Designing an antibody against a Clostridium Hpt domain-containing protein

Target, the Hpt domain-containing protein (residues unprefixed): MQERFLLELKEIGVDIDGAISRLCNNIDLYKKLLNKFLEDKNFEMLIDSLENSDYKNIEIYAHTLKGLSGNLGFVELSKTCAEMVESIRKEELDSLSNIEEKIKSQYMELTTLIRMF

Starting antibody Fv (heavy chain H:, light chain L:, each numbered sequentially): VH: EVQLVESGAEVKKPGASVKVSCKASGYTSYYDLIHWVRQAPGQRLEWMGWIMEVSGRTKYSQKFQDRVTITRDTSASTAYMELSSLRSEDTAIYYCARLVLTTVETDGDITILRIYYWGQGTLVTVSS VL: QSALTQPASVSGSPGQSITISCTGTSSVDIGDSPVSWFQQHPGKAPKLMLYDNSNRRSGVSSRFSGSKSGNTASLTISGLQAEDEADYYCSSPVEGALYVFGGGTKLTVL

Backbone model:
């Protein structure tokens, strides 16, 4: 994974500098964590929970994905996951479908870019 | 296994536009990139751009960015390339190439597979 | 000019081994990039031979192998056969998530 590839993530809103700074400027570790994010199952489990209207697990998996995304600098995905957690906690369930579509689009675009390199 | 079928040959006059389609059958995913690559007679392969299946984000070669538009219809498993303001030097075979990006997990490691599938090519002839 | 430099032609006799190089320019670094190799017979679409620098596509003969060292990728064909006569292209993602192809190498089997 070329260091210049990280600029493509930055172009779509990833806070590369913040994430790498939290890792003591270890760029190689950041690249490794990006690849490990592809193994993470919280997105799949979130989608499955949404399909089954399992609101307890929706909150758990959205909250976990929020934290993982935040650590890697995926600011927009983390924010959208936070919106889903908030909607569950406030019982504003009519908005979940729109939030789900945003999470899917954001997650799949990020992971497609990571798979390219 | 993915199969790509492109639209039929086209004959165009200078100044016209052409739109080539590329329909996929078999396995496809939102993680795919669809490339367009052209080849003038006797010449080398020349990358034109790609579109990301999931988002519709595009990247274009600097040479073509002012004249090329790549789109896709996810429900029809079809990508399109439109080239405008045609000139005689645009006479070429236009290929679509679908890059399928998948992952395989083995004992704590992840391997990314980057497999290309090619359409049969579409001849576009530009003559006055 | 192509951003990836390949020799214009390479030749070999049946049974020999040949190597085709693919080198990035000073502004195009492929050292950490997944390089792909394509074979193209006259009048046919390109066919994926190798991906990710050294992995053979399913159904490709073990006579084809790939490697990369520094900014140079290499395709090696051992046990050269008449049907190997074709054009060979390398390709790689580069800065800006753009893609480039090498200029192509015509392999002639003598």
């Amino acid at each position: 994974m070329q260091e210049r590839f990280l600029l493509e993530l930055k172009e779509i809103g990833v806070d590369i500098d913040g994430a790498i700074s939290r890792l003591c400027n270890n760029i190689d570790l950041y690249k490794k964590l990006l690849n490990k994010f592809l193994e993470d199952k919280n997105f799949e489990m979130l989608i499955d929970s949404l399909e089954n209207s399992d609101y307890k697990n929706i909150e758990i998996y959205a909250h976990t994905l929020k934290g993982l995304s935040g650590n890697l600098g995926f600011v927009e995905l983390s924010k959208t996951c936070a919106e889903m957690v908030e909607s569950i906690r406030k019982e504003e369930l009519d908005s979940l479908s729109n939030i789900e579509e945003k999470i899917k689009s954001q997650y799949m675009e990020l992971t497609t870019l990571i798979r390219m390199f | 296994e993915v199969q790509l079928v492109e639209s039929g040959a086209e004959v165009k006059k200078p100044g016209a536009s052409v739109k080539v389609s590329c329909k996929a059958s078999g396995y496809t995913s939102y993680y795919d990139l669809i490339h367009w690559v052209r080849q003038a007679p006797g010449q080398r392969l020349e990358w034109m751009g790609w579109i990301m299946e999931v988002s519709g984000r595009t990247k274009y070669s600097q040479k073509f960015q002012d004249r090329v538009t790549i789109t896709r219809d996810t429900s029809a498993s079809t990508a399109y390339m439109e080239l405008s303001s045609l000139r005689s030097e645009d006479t070429a075979i236009y290929y679509c190439a679908r890059l399928v990006l998948t992952t395989v997990e083995t004992d704590g490691d992840i391997t990314i597979l980057r497999i290309y599938y090619w359409g049969q090519g579409t001849l576009v002839t530009v003559s006055s | 000019q192509s951003a990836l430099t390949q020799p214009a032609s390479v030749s070999g006799s049946p049974g020999q081994s040949i190597t085709i190089s693919c080198t990035g320019t000073s502004s195009v670094d492929i050292g950490d990039s997944p390089v792909s190799w394509f074979q193209q017979h006259p009048g046919k679409a390109p066919k994926l031979m190798l991906y990710d620098n050294s992995n053979r596509r399913s159904g490709v003969s073990s006579r084809f192998s790939g490697s990369k060292s520094g900014n140079t990728a290499s395709l090696t064909i051992s046990g050269l056969q008449a049907e190997d006569e074709a054009d060979y292209y390398c390709s790689s993602p580069v800065e800006g998530a753009l893609y480039v192809f090498g200029g192509g190498t015509k392999l002639t089997v003598l």

All structures and binding outcomes here are computed, and none has been tested by experiment.

What happens with H:Tyr30Asp in CDR-H1 and H:Met52Ile in CDR-H2?

Prediction: Affinity is much lower than for the starting baseline. H:Tyr30 lies against Met108, and H:Met52 against Glu109, Thr112 and Leu113. The variant has no reliable modelled pose, but a small acid and a shorter, branched side chain may cover this helical surface poorly.

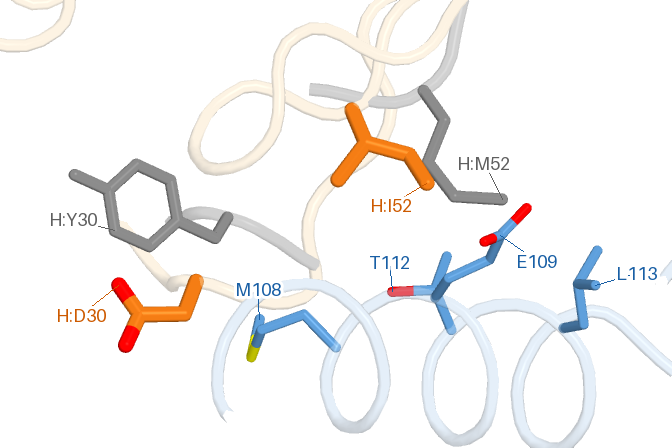
H:Tyr30Asp and H:Met52Ile near Met108, Glu109, Thr112 and Leu113, with old side chains gray, new ones orange and target residues blue. In every panel, a dashed line is a polar contact in that particular model; the text follows the consensus of the predictions, so the two can differ.

How does the baseline respond to H:Leu33Tyr in CDR-H1 and H:Leu101Gly in CDR-H3?

Prediction: Binding is greatly reduced. Both leucines touch Met116, and H:Leu101 also meets Arg115 through packing and a backbone hydrogen bond. No dependable pose emerges. Tyrosine could crowd Met116, while glycine could leave a gap and loosen the loop.

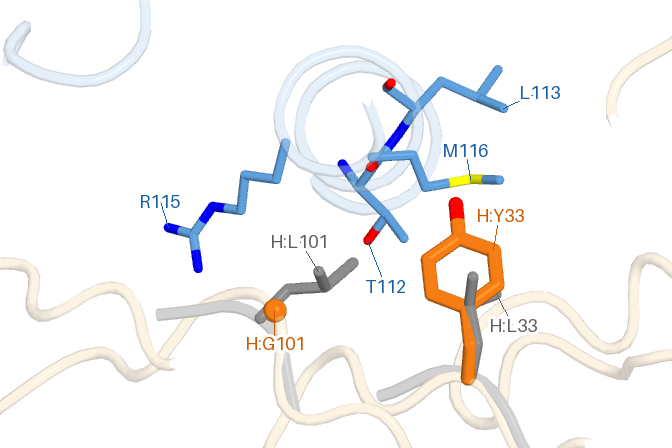
H:Leu33Tyr and H:Leu101Gly overlaid on the baseline pose, with Thr112, Leu113, Arg115 and Met116.

What about H:Tyr31Asn in CDR-H1 with H:Glu105Ile in CDR-H3?

Prediction: Affinity is higher, and this design becomes the baseline. H:Tyr31 rested on Met108, Thr112 and Arg115, which asparagine only grazes. H:Ile105 trades a salt bridge with Lys41 for packing against Glu39, possibly helping by removing a negative charge near that acid. H:Arg57 gains Ile12, but H:Leu101 and H:Thr103 lose contacts, so the interface does not readily explain the gain.

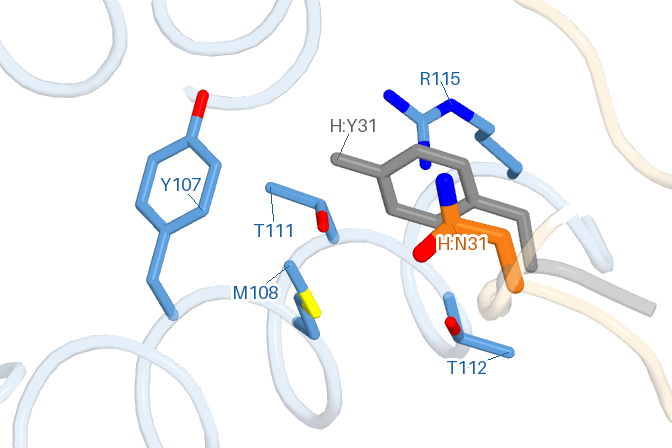
H:Tyr31Asn beside Tyr107, Met108, Thr111, Thr112 and Arg115.

How do L:Gly31Tyr and L:Asp32Phe fare in CDR-L1?

Prediction: The design is far inferior by the score. Neither residue at L:31 holds a steady contact, and phenylalanine simply touches Met1 as aspartate did. Meanwhile H:Trp50 loses Met116, H:Met52 loses Leu113, and H:Ser55 loses its hydrogen bond to Glu109. The added rings may shift how the whole antibody sits.

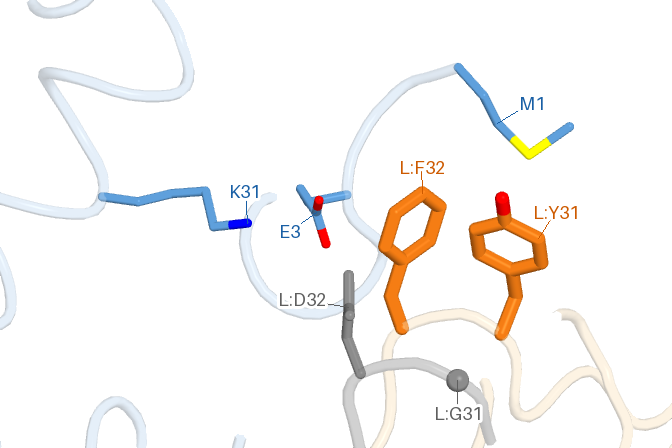
L:Gly31Tyr and L:Asp32Phe with Met1, Glu3 and Lys31.

What follows from H:Met52Asn together with L:Val94Asp in CDR-L3?

Prediction: Binding falls sharply, and the complex cannot be placed with confidence. Asparagine is shorter and more polar than the methionine spanning Glu109, Thr112 and Leu113, so it may not replace that packing. L:Val94 only skims Arg4 and Phe117, though adding a charge there could also contribute.

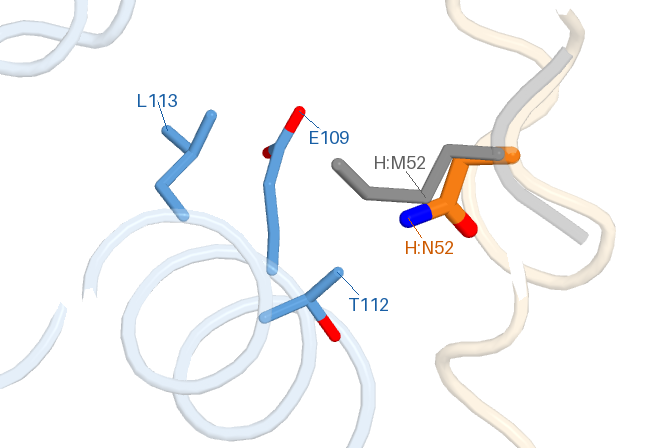
H:Met52Asn overlaid on the baseline pose, with Glu109, Thr112 and Leu113.

Where do H:Val54Ile in CDR-H2 and H:Ile112Asp in CDR-H3 lead?

Prediction: Affinity is lower. H:Ile54 extends valine's contact with Met108 to Ser105 and Glu109, and H:Asn31 gains hydrogen bonds to Thr111 and Thr112. However, H:Arg57 leaves Ile12, and H:Asp112 hardly reaches Arg115, where isoleucine packed. No salt bridge forms, suggesting that nonpolar contact suits this spot more than an opposite charge.

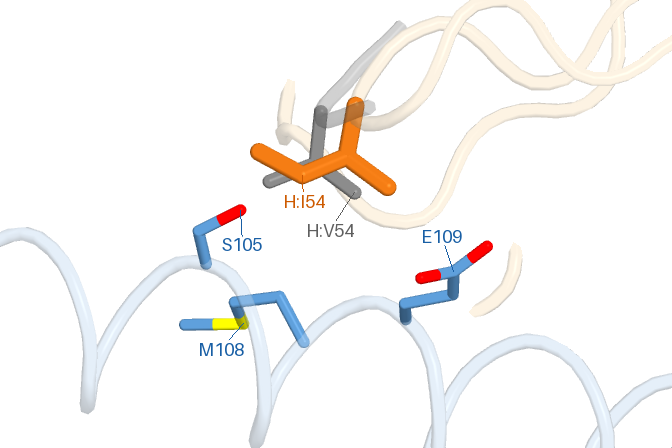
H:Val54Ile with Ser105, Met108 and Glu109.

What is the effect of L:Asp32Leu with L:Gly96Arg in CDR-L3?

Prediction: Binding is reduced. L:Leu32 only brushes Met1 and Gln2, whereas aspartate lay against Met1. L:Arg96 stays as marginal as glycine, making no salt bridge with nearby Glu8. The H:Ser55 bond to Glu109 disappears, along with packing on Ile12 and Arg4, so the larger side chains seem to disturb more than they add.

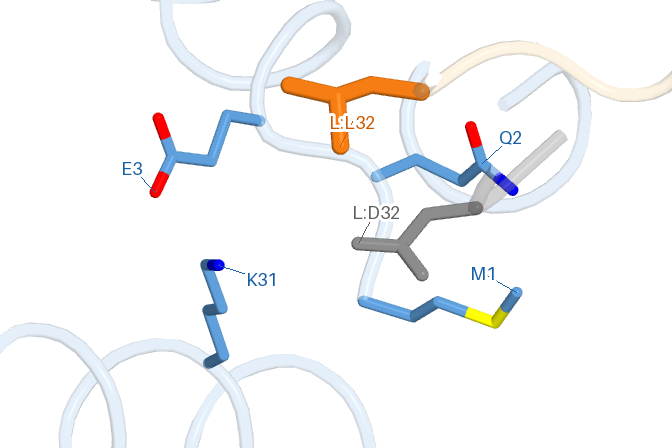
L:Asp32Leu with Met1, Gln2, Glu3 and Lys31.

How do H:Glu53Pro in CDR-H2 and H:Thr103Val in CDR-H3 compare with the baseline?

Prediction: This design is superior by the score and replaces the baseline. Valine, similar to threonine in shape, exchanges a hydrogen bond to Arg115 for packing on both Leu38 and Arg115. H:53 has no steady contact before or after, though proline may stiffen its loop. H:Asn31 gains hydrogen bonds to Thr111, Thr112 and the Met108 backbone. Either substitution could be responsible.

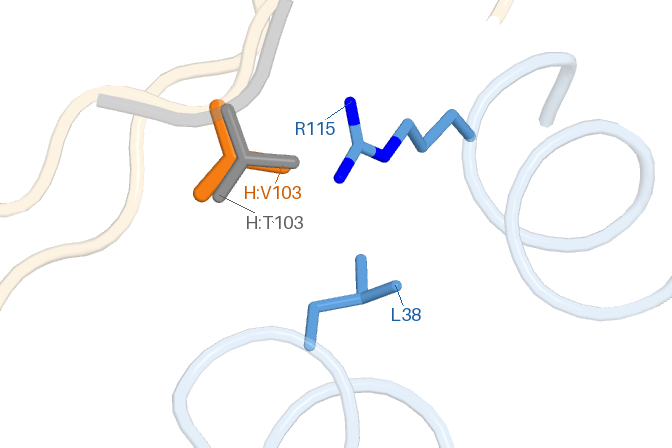
H:Thr103Val with Leu38 and Arg115.

What happens when H:Tyr30Met accompanies H:Ile112Glu?

Prediction: Affinity drops a long way. Methionine keeps tyrosine's contact with Met108, but glutamate gives up most of isoleucine's contact with Arg115. H:Asn31 loses its packing on Arg115, H:Leu101 its hydrogen bond there, and H:Val103 its hold on Leu38. As with aspartate, an acid at H:112 appears a poor substitute for hydrocarbon.

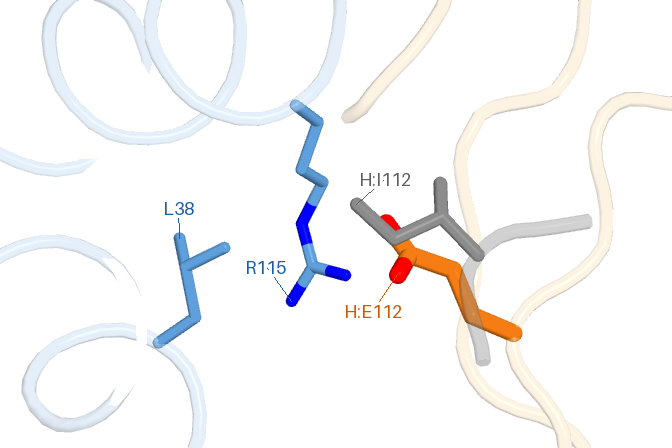
H:Ile112Glu with Leu38 and Arg115.

And H:Ser55Lys in CDR-H2 with L:Pro93Val in CDR-L3?

Prediction: Binding is improved, and both substitutions enter the baseline. Serine touched and hydrogen-bonded to Glu109. Lysine forms a salt bridge with it and also lies along Ser105 and Gln106. L:Val93 preserves proline's contact with Phe117, and H:Ile110 picks up Asn35. Lysine's reach and charge offer a plausible explanation, although it is not tested alone.

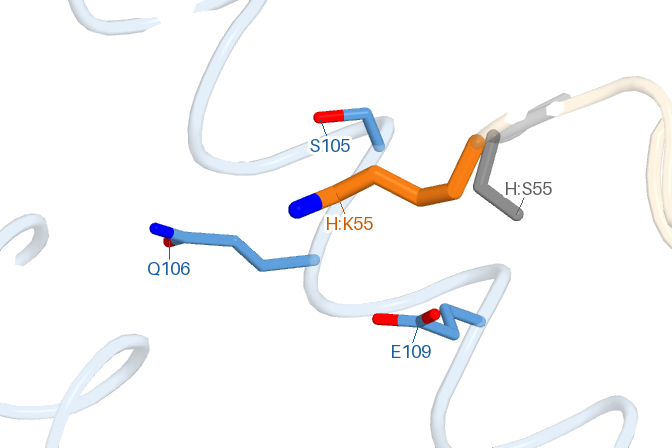
H:Ser55Lys with Ser105, Gln106 and Glu109.

What comes of H:Asn31Arg and H:Ile112Val?

Prediction: The pair is inferior by the score. H:Asn31 hydrogen-bonds to Thr111, Thr112 and Arg115. Arginine packs against Met108 and Arg115, but forfeits those bonds and brings its positive charge close to that of Arg115. Since H:Val112 retains isoleucine's contact with Arg115, the change at H:31 seems the likelier cause.

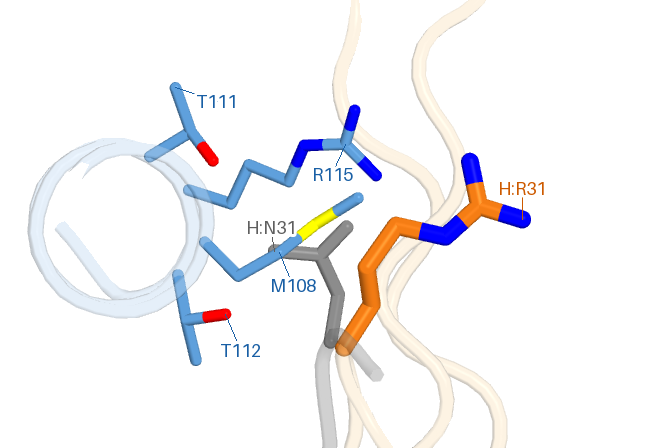
H:Asn31Arg with Met108, Thr111, Thr112 and Arg115.

How does the design do with H:Lys59Arg in CDR-H2 and H:Arg114Trp in CDR-H3?

Prediction: Affinity is far lower, with no trustworthy pose. H:Lys59 forms salt bridges with Glu8 and Glu11, and H:Arg114 donates a hydrogen bond to the Arg115 backbone. Arginine at H:59 keeps the charge but alters its geometry, while a rigid tryptophan at H:114 may be unable to reproduce the backbone bond.

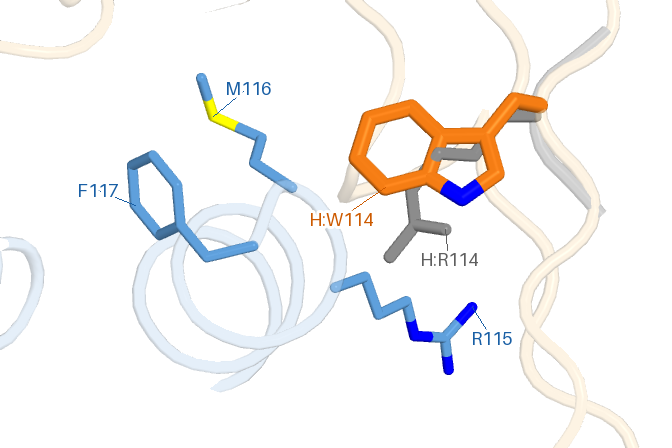
H:Arg114Trp overlaid on the baseline pose, with Arg115, Met116 and Phe117.

What results from H:Tyr30His with L:Pro34Asp in CDR-L1?

Prediction: Binding is strongly reduced. L:Asp34 forms a salt bridge with Arg115, where proline only grazed Met116. H:His30 makes a backbone hydrogen bond to Ser105 but gives up tyrosine's packing on Met108. H:Leu101 also loses Met116, H:Ile110 loses Asn35, and L:Asp29 loses its bond to Arg4. The new polar links apparently fail to repay these losses.

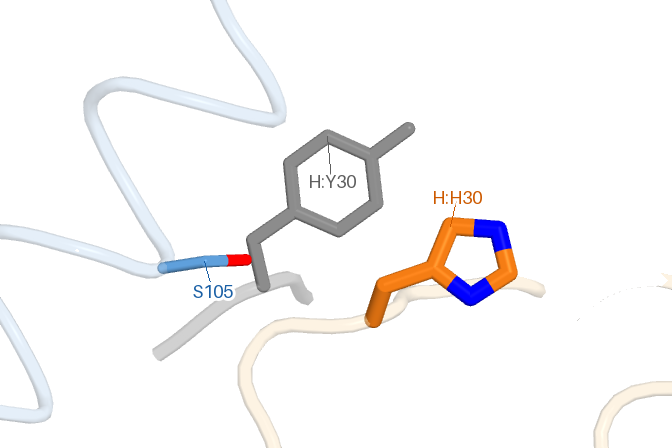
H:Tyr30His near Ser105, with the baseline binder overlaid on the new pose.

What do H:Met52Gln and L:Gly96Lys do?

Prediction: Affinity is much lower, and the antibody adopts a different pose. H:Gln52 bonds to the backbone of Cys24 and Asn25, in place of methionine's contacts with Glu109, Thr112 and Leu113. L:Lys96 grazes Ser21, where glycine skimmed Glu8. Glutamine roughly matches methionine in length, hinting that nonpolar character matters alongside shape.

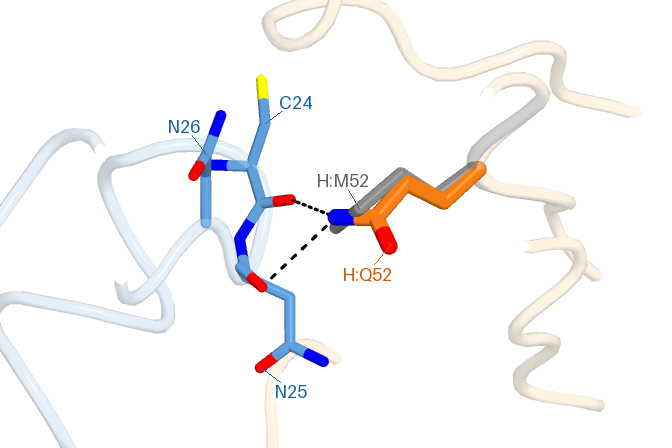
H:Met52Gln near Cys24, Asn25 and Asn26, with the baseline binder overlaid on the new pose.

The best design overall carries H:Tyr31Asn, H:Glu53Pro, H:Ser55Lys, H:Thr103Val, H:Glu105Ile and L:Pro93Val. Its modelled interface is confident, and its predicted affinity is far higher than that of the starting design.

Final sequence: VH: EVQLVESGAEVKKPGASVKVSCKASGYTSYNDLIHWVRQAPGQRLEWMGWIMPVKGRTKYSQKFQDRVTITRDTSASTAYMELSSLRSEDTAIYYCARLVLTVVITDGDITILRIYYWGQGTLVTVSS VL: QSALTQPASVSGSPGQSITISCTGTSSVDIGDSPVSWFQQHPGKAPKLMLYDNSNRRSGVSSRFSGSKSGNTASLTISGLQAEDEADYYCSSVVEGALYVFGGGTKLTVL

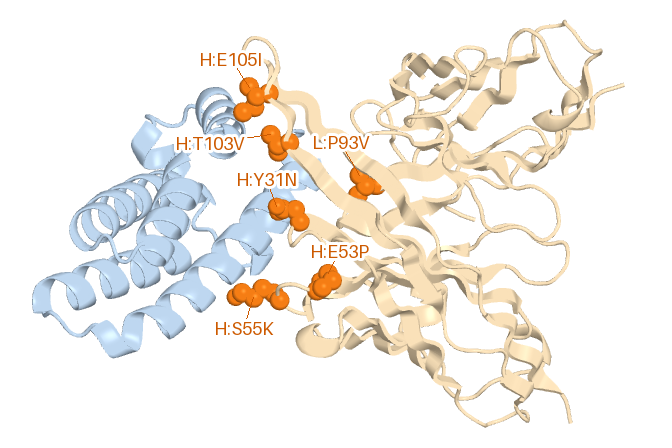
The final complex, with the target pale blue, the binder pale orange and side chains that differ from the start as orange spheres.

What, then, does this target want? The predictions favor nonpolar cover along its C-terminal helix: H:Tyr30 and H:Val54 on Met108, the long, flexible H:Met52 across Thr112 and Leu113, and H:Leu33, H:Trp50, H:Leu101 and L:Tyr99 around Met116. Arg115 appears to suit aliphatic neighbors at H:101, H:103 and H:112. Small nonpolar residues at L:93 and L:97 meet Phe117, and isoleucines at H:105 and H:110 lie against Glu39.

Among polar contacts, the predictions favor a small neutral amide at H:31 for Thr111 and Thr112, lysine at H:55 for Glu109, lysine at H:59 for Glu8 and Glu11, and arginine at H:114 for the Arg115 backbone.

They disfavor replacing H:Tyr30 or H:Met52, acids at H:112, a positive charge at H:31, bulky hydrophobic residues at L:32 and long basic ones at L:96. Because every substitution comes paired with another, these preferences remain inferences, best supported where several designs agree.